# Substitutions in a minibinder against a Mor domain protein

The target was a bacterial Mor transcription activator domain-containing protein.

Target sequence: MSYKKAEDILPIEVIELIQKYIDGQCIYIPKKDENKLSWGSNTSTKETLKIRNKNIYKDYLAGMKIKAIAEKYFLSMKSIERIVLQEKRAVLERN

Starting binder sequence: GDDEEEVVRELLRDAADALSEISPDEPASPAMAARWDHTLSLLEQAASSEAKRRFFRELREMLQDPENRMLAKELFERYAEAQ

Folding the sequences together gives this model.
């Protein structure tokens, strides 16, 4: 991931406002990406995580490869494999 | 509560899996960096104390510097083992 200088892309007024919270350090500005979870909603972190895991399993059942799912959700393939197994077990226990 | 601990435990696993990709023998890819940063950002947001939020924030900053990546990985692993 490459870094951009703040003074090259932001007005000085915005930089000064940011400096009230963080000064002289690197920060990451997340992309506006609908596939990244938003934690600032009315939905609890627990519910958001459950929804994420159900969506991962839905994509898996639709035939999406583990590597593609990992890229979509910003997780390692190990995490996707674990989540798919967990969701599969949860479905079997309901039946 | 127990629900918060369960969430944090799962997020710790996600981050552990992402950070396990860090190796002294291979350069980091943008995709790897996105995964460790994303998973640690969720831990920071879910953290119950300012000390824990600061710890995860500091790890995210360290991981942006190649010289600090192996140290950041080791610090996370020791933290996760203590949980």
């Amino acid at each position: 991931m490459s870094y951009k200088k703040a003074e090259d892309i932001l007005p000085i007024e915005v930089i000064e406002l940011i400096q009230k919270y963080i000064d002289g350090q690197c920060i990451y500005i997340p992309k506006k990406d609908e596939n990244k979870l938003s934690w600032g909603s009315n939905t609890s972190t627990k519910e958001t995580l459950k929804i994420r895991n159900k969506n991962i399993y839905k994509d898996y059942l639709a035939g999406m490869k583990i590597k593609a799912i990992a890229e979509k959700y910003f997780l390692s393939m190990k995490s996707i494999e674990r989540i798919v197994l967990q969701e599969k077990r949860a479905v079997l226990e309901r039946n | 509560g127990d629900d918060e601990e369960e969430v944090v435990r799962e997020l710790l696993r996600d981050a552990a899996d992402a950070l396990s990709e860090i190796s002294p023998d291979e350069p980091a890819s943008p995709a790897m960096a996105a995964r460790w940063d994303h998973t640690l950002s969720l831990l920071e947001q879910a953290a119950s104390s300012e000390a824990k939020r600061r710890f995860f924030r500091e790890l995210r900053e360290m991981l942006q510097d190649p010289e600090n990546r192996m140290l950041a990985k080791e610090l996370f692993e020791r933290y996760a083992e203590a949980q």

Every structure and every effect on binding described here was predicted by computation rather than measured.

## 1. E61G

E61G, in binder helix 3, ranked far worse than the starting design. E61 had no consistent contact with the target, yet the variant could not be placed reliably. The contacts did not explain this; the glutamate may have supported the binder's own fold.

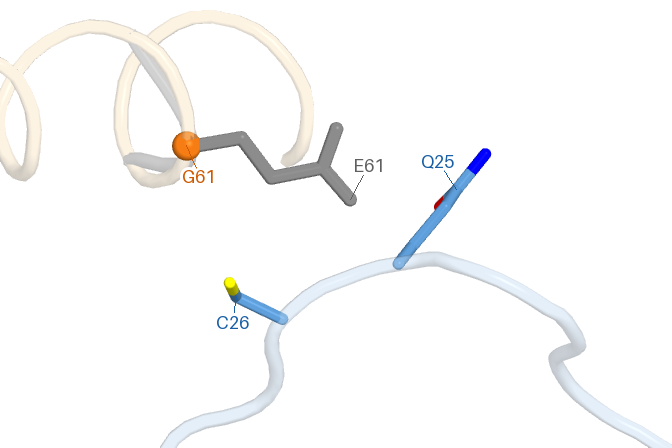
E61G on the earlier pose near target Q25 and C26, with the old side chain gray, the new residue orange and target residues blue. Dashes in these pictures mark polar contacts in a single prediction; the text counts only contacts that most of the models share.

## 2. A18G and E21L

Together, A18G and E21L in helix 1 were predicted to be strongly deleterious. Both original residues had only grazed target S76, and no dependable binding mode remained. Glycine may have loosened the helix, but its effect could not be separated from the leucine's.

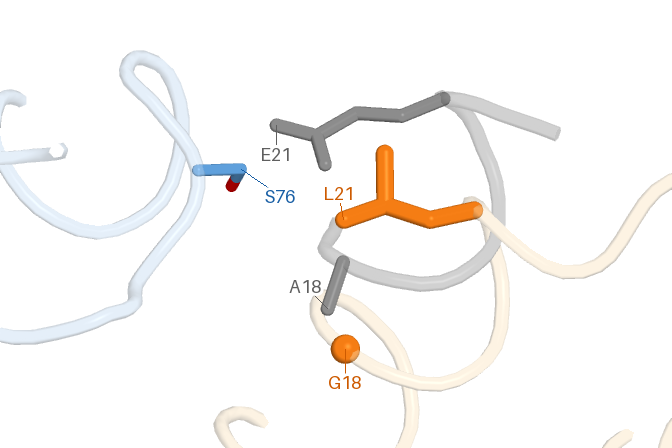
E21L and A18G beside target S76.

## 3. L42F, E61R and Q64Y

Combining L42F in helix 2 with E61R and Q64Y in helix 3 ranked far worse. Binder L42 had rested against target W39, whereas the other two had no lasting target partner. The variant's placement was too uncertain to show whether the larger phenylalanine fitted.

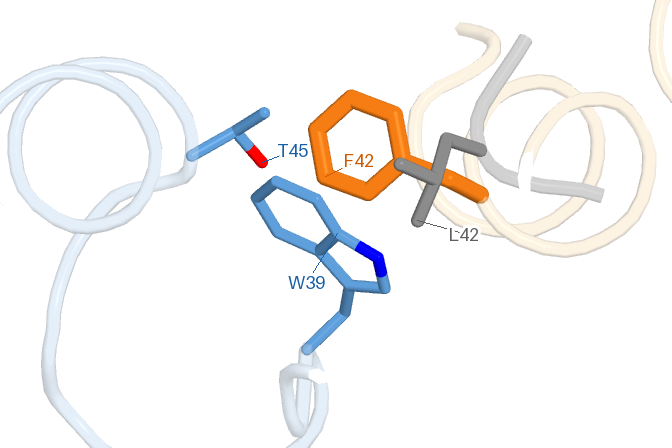
L42F laid onto the earlier pose, with target W39 and T45.

## 4. V7L, A18S and D37E

The variant carrying V7L, A18S and D37E was predicted to bind more weakly, so the starting design remained the running best. In helix 1, L7 kept valine's contacts with target T45 and K46 and also reached N42 and L49. Binder S18 still skimmed target S76, and position 37 in helix 2 stayed unengaged. Binder E4 and L11 gained target N42 and L49, respectively, while binder L42 lost target W39. Broader contact did not amount to a better fit.

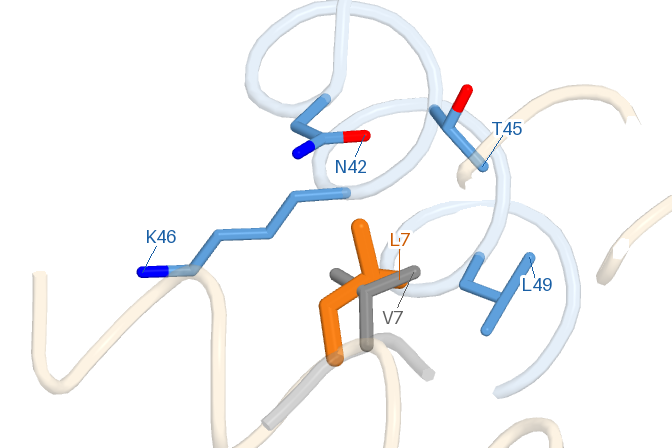
V7L among target N42, T45, K46 and L49.

## 5. V7A

V7A was predicted to bind more tightly and became the running best. Alanine still lay against target T45 and K46, but the binder shifted. Its E4 gained a hydrogen bond to the target T45 backbone, its L11 met target L49, and its Q45 left target W39. The smaller side chain probably let helix 1 settle more comfortably against the target helix.

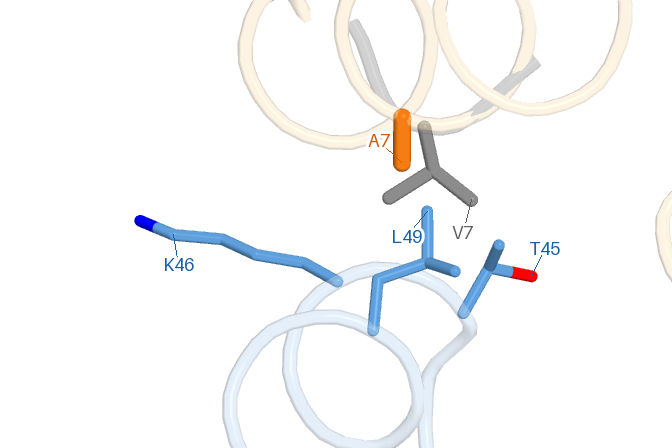
V7A with target T45, K46 and L49, the old binder laid onto the new pose.

## 6. A7L and E10M

A7L with E10M, both in helix 1, ranked far below the running best. Binder E10 had formed a salt bridge with target R52 and a hydrogen bond with N53; methionine kept only the contact with target L49. Binder L7 also reached that residue, the pose moved, and the bond from binder E4 to target T45 disappeared. Lost polar pairing and added bulk were both plausible causes.

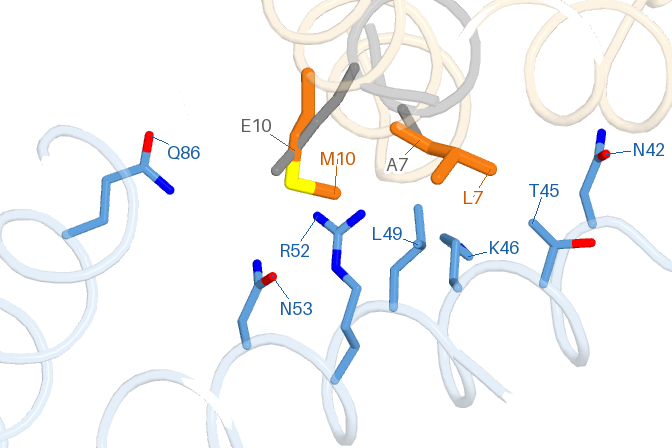
E10M and A7L with target T45, K46, L49, R52 and N53.

## 7. E4Q, R57W and R78W

Much weaker binding was predicted for E4Q, R57W and R78W together. In helix 1, E4 had hydrogen-bonded to target S44 and the T45 backbone, whereas Q4 merely brushed T45. Binder W57 in helix 3 found no partner, W78 in helix 4 met target V14, and the pose shifted. The lost hydrogen bonds may have mattered, as may either tryptophan.

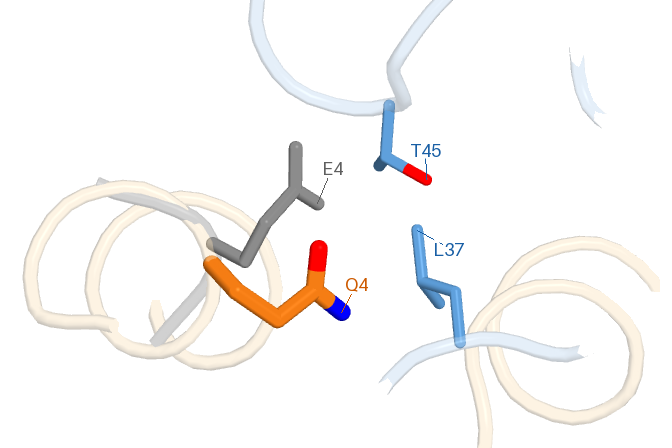
E4Q near target L37 and T45, the old binder laid onto the new pose.

## 8. E4N, H38I and L42I

The combination of E4N, H38I and L42I was predicted to be highly deleterious. The shorter N4 hydrogen-bonded to target T45 but not S44. In helix 2, I38 and I42 retained their respective target partners, F74 and W39. Beta-branched isoleucines may have suited the helix less well, though no substitution was isolated.

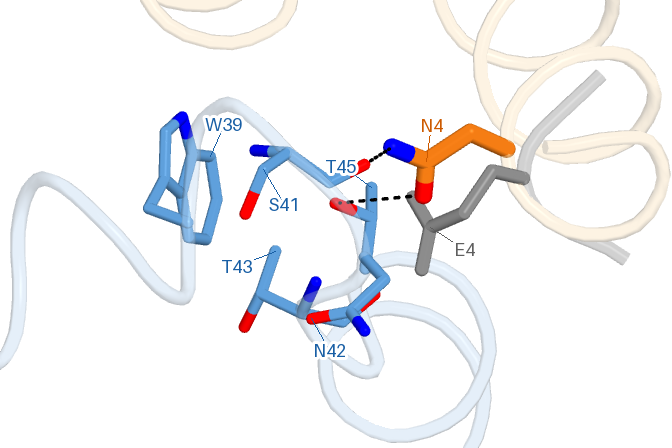
E4N near target N42, T43 and T45, the old binder laid onto the new pose.

## 9. D17P and E61L

D17P paired with E61L ranked far worse. In helix 1, D17 had formed salt bridges with target K78 and R82 and a hydrogen bond with S79; the variant had no trustworthy placement. Proline removed the charge and probably distorted the helix, but replacing binder E61 had already been costly alone.

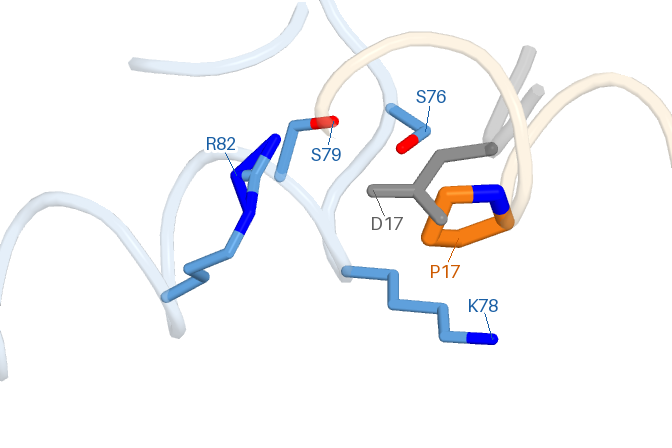
D17P laid onto the earlier pose, with target S76, K78, S79 and R82.

## 10. D3Y and E21L

With D3Y and E21L, the binder was predicted to bind much more weakly. Its D3, at the start of helix 1, had made a salt bridge with target K46 that tyrosine could not supply. No reliable complex emerged, as in the earlier variant containing E21L, so either substitution could have been responsible.

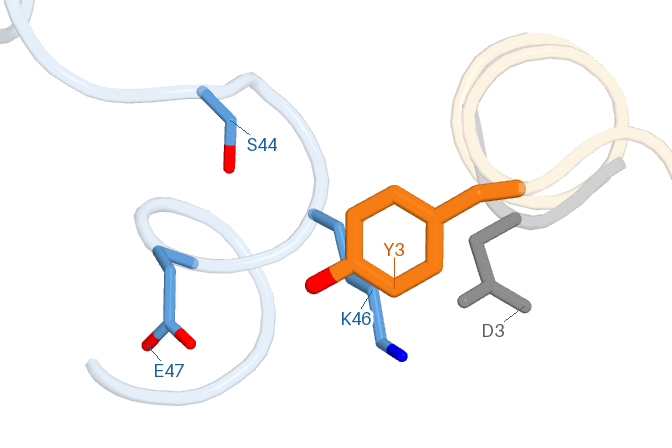
D3Y laid onto the earlier pose, with target S44, K46 and E47.

## 11. R13Q and R60K

R13Q and R60K were jointly predicted to be beneficial and joined V7A in the running best. In helix 1, R13 had held a positive charge close to target R82. Glutamine kept the contact without the charge, plausibly relieving repulsion. The pose shifted, and binder E4 lost its bond to the target T45 backbone. Position 60 in helix 3 had no regular target contact before or after, though a contribution could not be excluded.

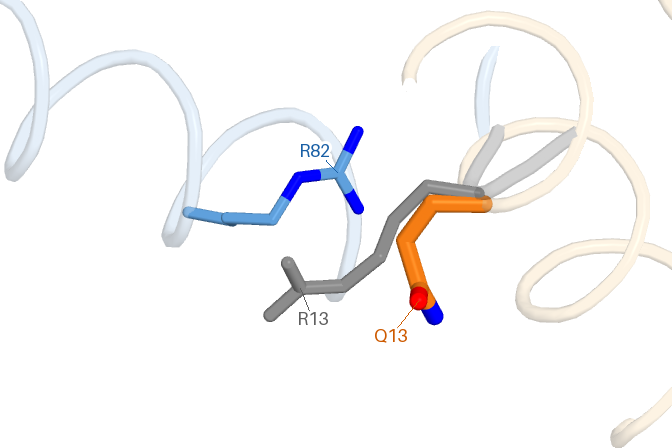
R13Q beside target R82, the old binder laid onto the new pose.

## 12. R35Q, D37L and L42M

The helix 2 substitutions R35Q, D37L and L42M ranked better, and all were carried forward. Q35 preserved arginine's contacts with target F74, L75 and S76 and added a hydrogen bond to the L75 backbone. Binder L37 stayed out of the interface, and M42 lightly touched target T48 where leucine had met W39. Binder D17 lost some packing against target S79. The gain could not be assigned to any one change.

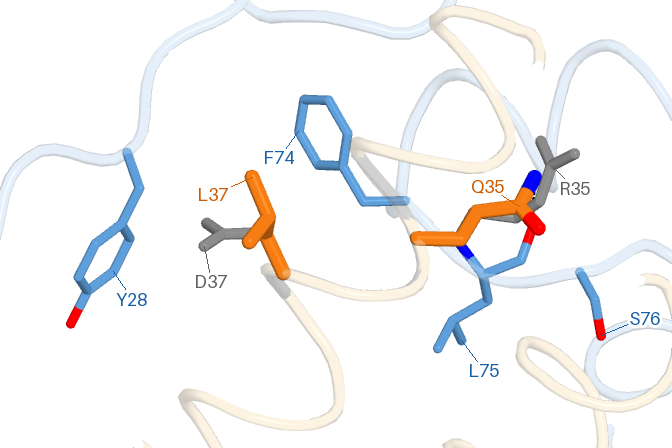
R35Q and D37L with target Y28, F74, L75 and S76, the old binder laid onto the new pose.

## 13. S20Y

S20Y, late in helix 1, was predicted to be neutral and was not kept. Serine's hydrogen bond to target K78 gave way to a glancing contact, while binder D17 regained its packing against target S79. That hydrogen bond appeared dispensable.

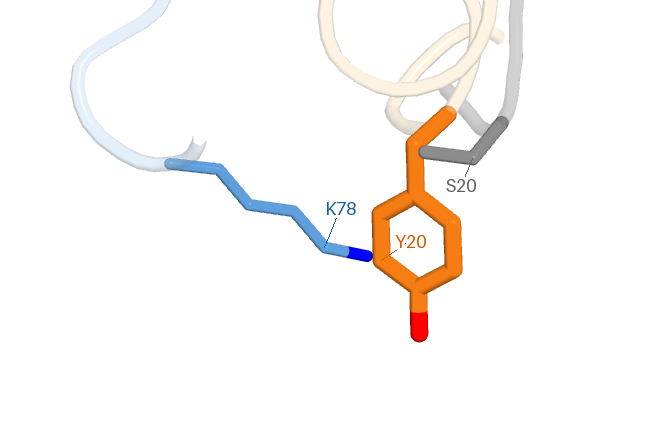
S20Y beside target K78.

## 14. E44R

E44R in helix 2 ranked far worse than the running best. The glutamate had no persistent target partner, and arginine only skimmed target I9. The binder moved, separating its L11 from target T45. The local contacts explained little, suggesting an indirect effect of the changed charge.

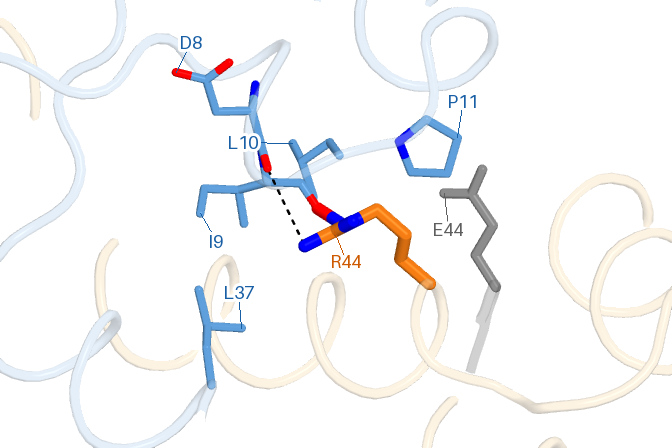
E44R near target D8, I9 and L10, the old binder laid onto the new pose.

## 15. L11I and E44N

A large deleterious effect was predicted for L11I with E44N. In helix 1, L11 had lain against target T45 and L49, but isoleucine kept only L49. Binder N44 grazed target Y21 in a different binding pose. Altered branching at position 11 may have spoiled the fit, although losing binder E44 again could have sufficed.

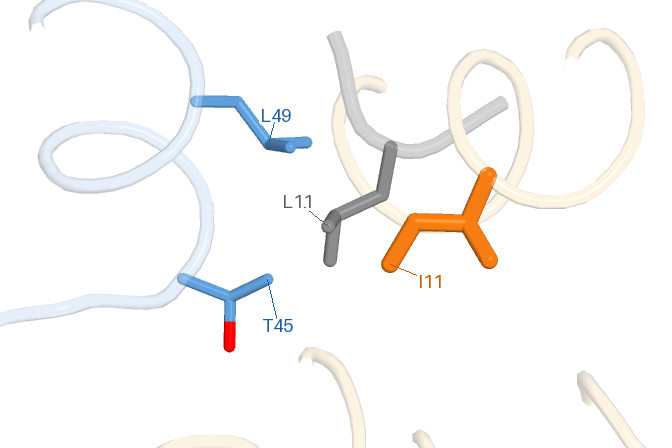
L11I with target T45 and L49, the old binder laid onto the new pose.

## 16. Q13E

Q13E left predicted binding essentially unchanged and was not adopted. Glutamate added a salt bridge with target R82, and binder D17 gained one with target K78. Avoiding a positive charge here seemed to matter more than supplying a negative one, perhaps because exposed ion pairs compete with water.

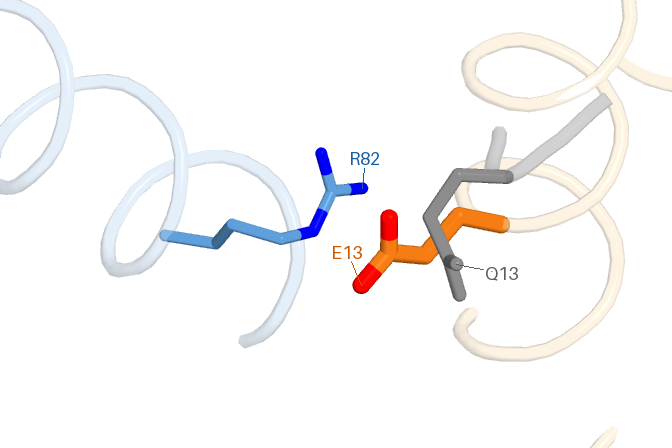
Q13E beside target R82.

## 17. Q45E

Q45E in helix 2 ranked level with the running best, which was retained. Neither side chain engaged the target steadily, consistent with a tolerant position.

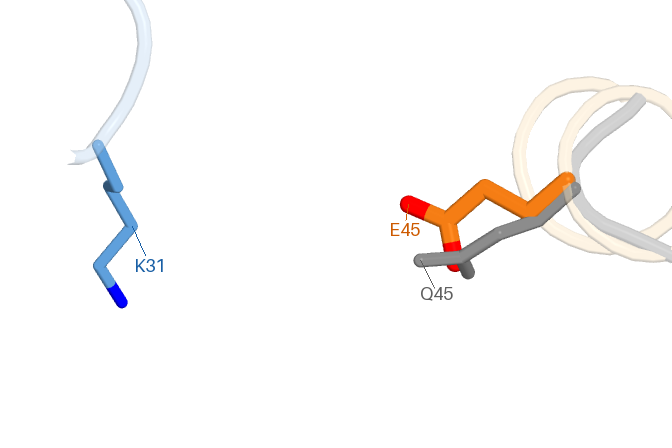
Q45E with target K31.

## 18. S20E

The prediction for S20E was neutral, so serine stayed. A salt bridge replaced the hydrogen bond to target K78. As with tyrosine, changing the interaction with this flexible lysine seemed to matter little.

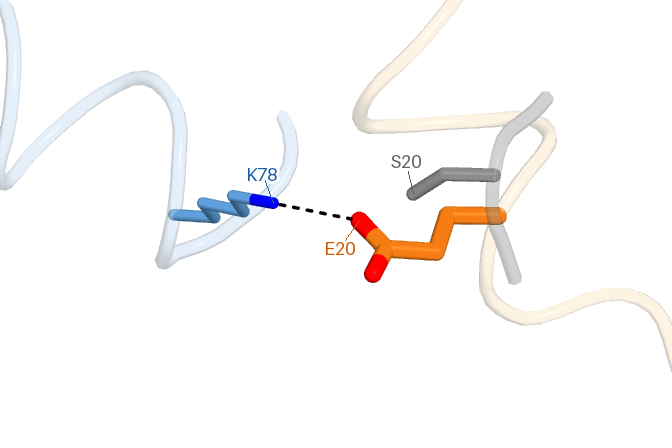
S20E beside target K78.

## 19. Q13E and Q35R

Q13E with Q35R ranked about the same and was not carried forward. Binder E13 again paired with target R82, while R35 kept the contacts with target F74, L75 and S76 but lacked the backbone hydrogen bond. Binder E4 and D17 gained polar contacts with target T45 and K78, respectively. Since Q13E alone was neutral, the Q35 hydrogen bond seemed unlikely to explain variant 12's gain by itself.

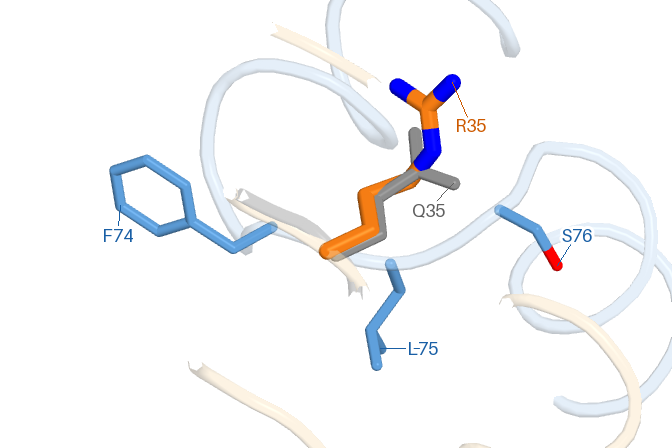
Q35R with target F74, L75 and S76.

## The final design

Variant 12 was the overall best and ranked far better than the start. It carried V7A, R13Q, R35Q, D37L, L42M and R60K.

Final binder sequence: GDDEEEAVRELLQDAADALSEISPDEPASPAMAAQWLHTLSMLEQAASSEAKRRFFRELKEMLQDPENRMLAKELFERYAEAQ

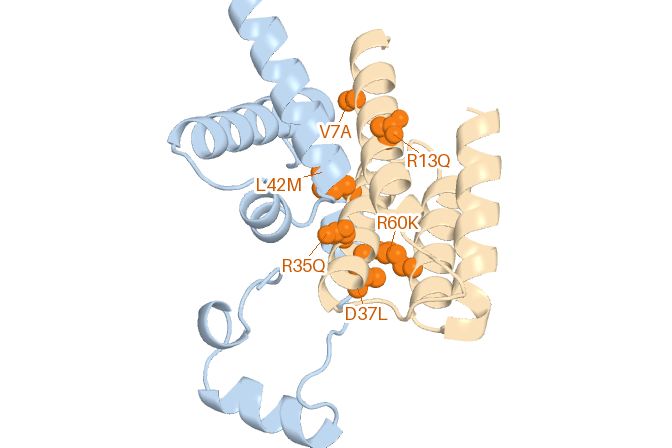
The final complex, with the target pale blue, the binder pale orange and side chains that differ from the start as orange spheres.

## What the predictions favored

The predictions favored an acidic helix 1 facing the target's basic residues. Binder D3 paired with target K46, E10 with target R52 and N53, D14 with target R52 and R82, and D17 with target S79 and R82. None was changed alone, so their individual importance remained an inference. Along the same helix, a small alanine suited position 7 against target T45 and K46, and leucine at 11 covered target T45 and L49. Position 13, beside target R82, did equally well neutral or acidic, while position 20 accepted serine, tyrosine or glutamate.

In helix 2, binder A34, Q35 and H38 gathered around target F74, with arginine apparently also acceptable at 35. Binder P30 and A31 met target Y3, and binder A46 met target T45.

The clearest things to avoid were E44R and E61G, each strongly disfavored although neither glutamate steadily contacted the target, and extra bulk at position 7. Combined substitutions also argued, less directly, against a positive charge at 13, proline within helix 1 and removal of its paired acids. Extra salt bridges at positions 13 and 20 brought no predicted gain in binding.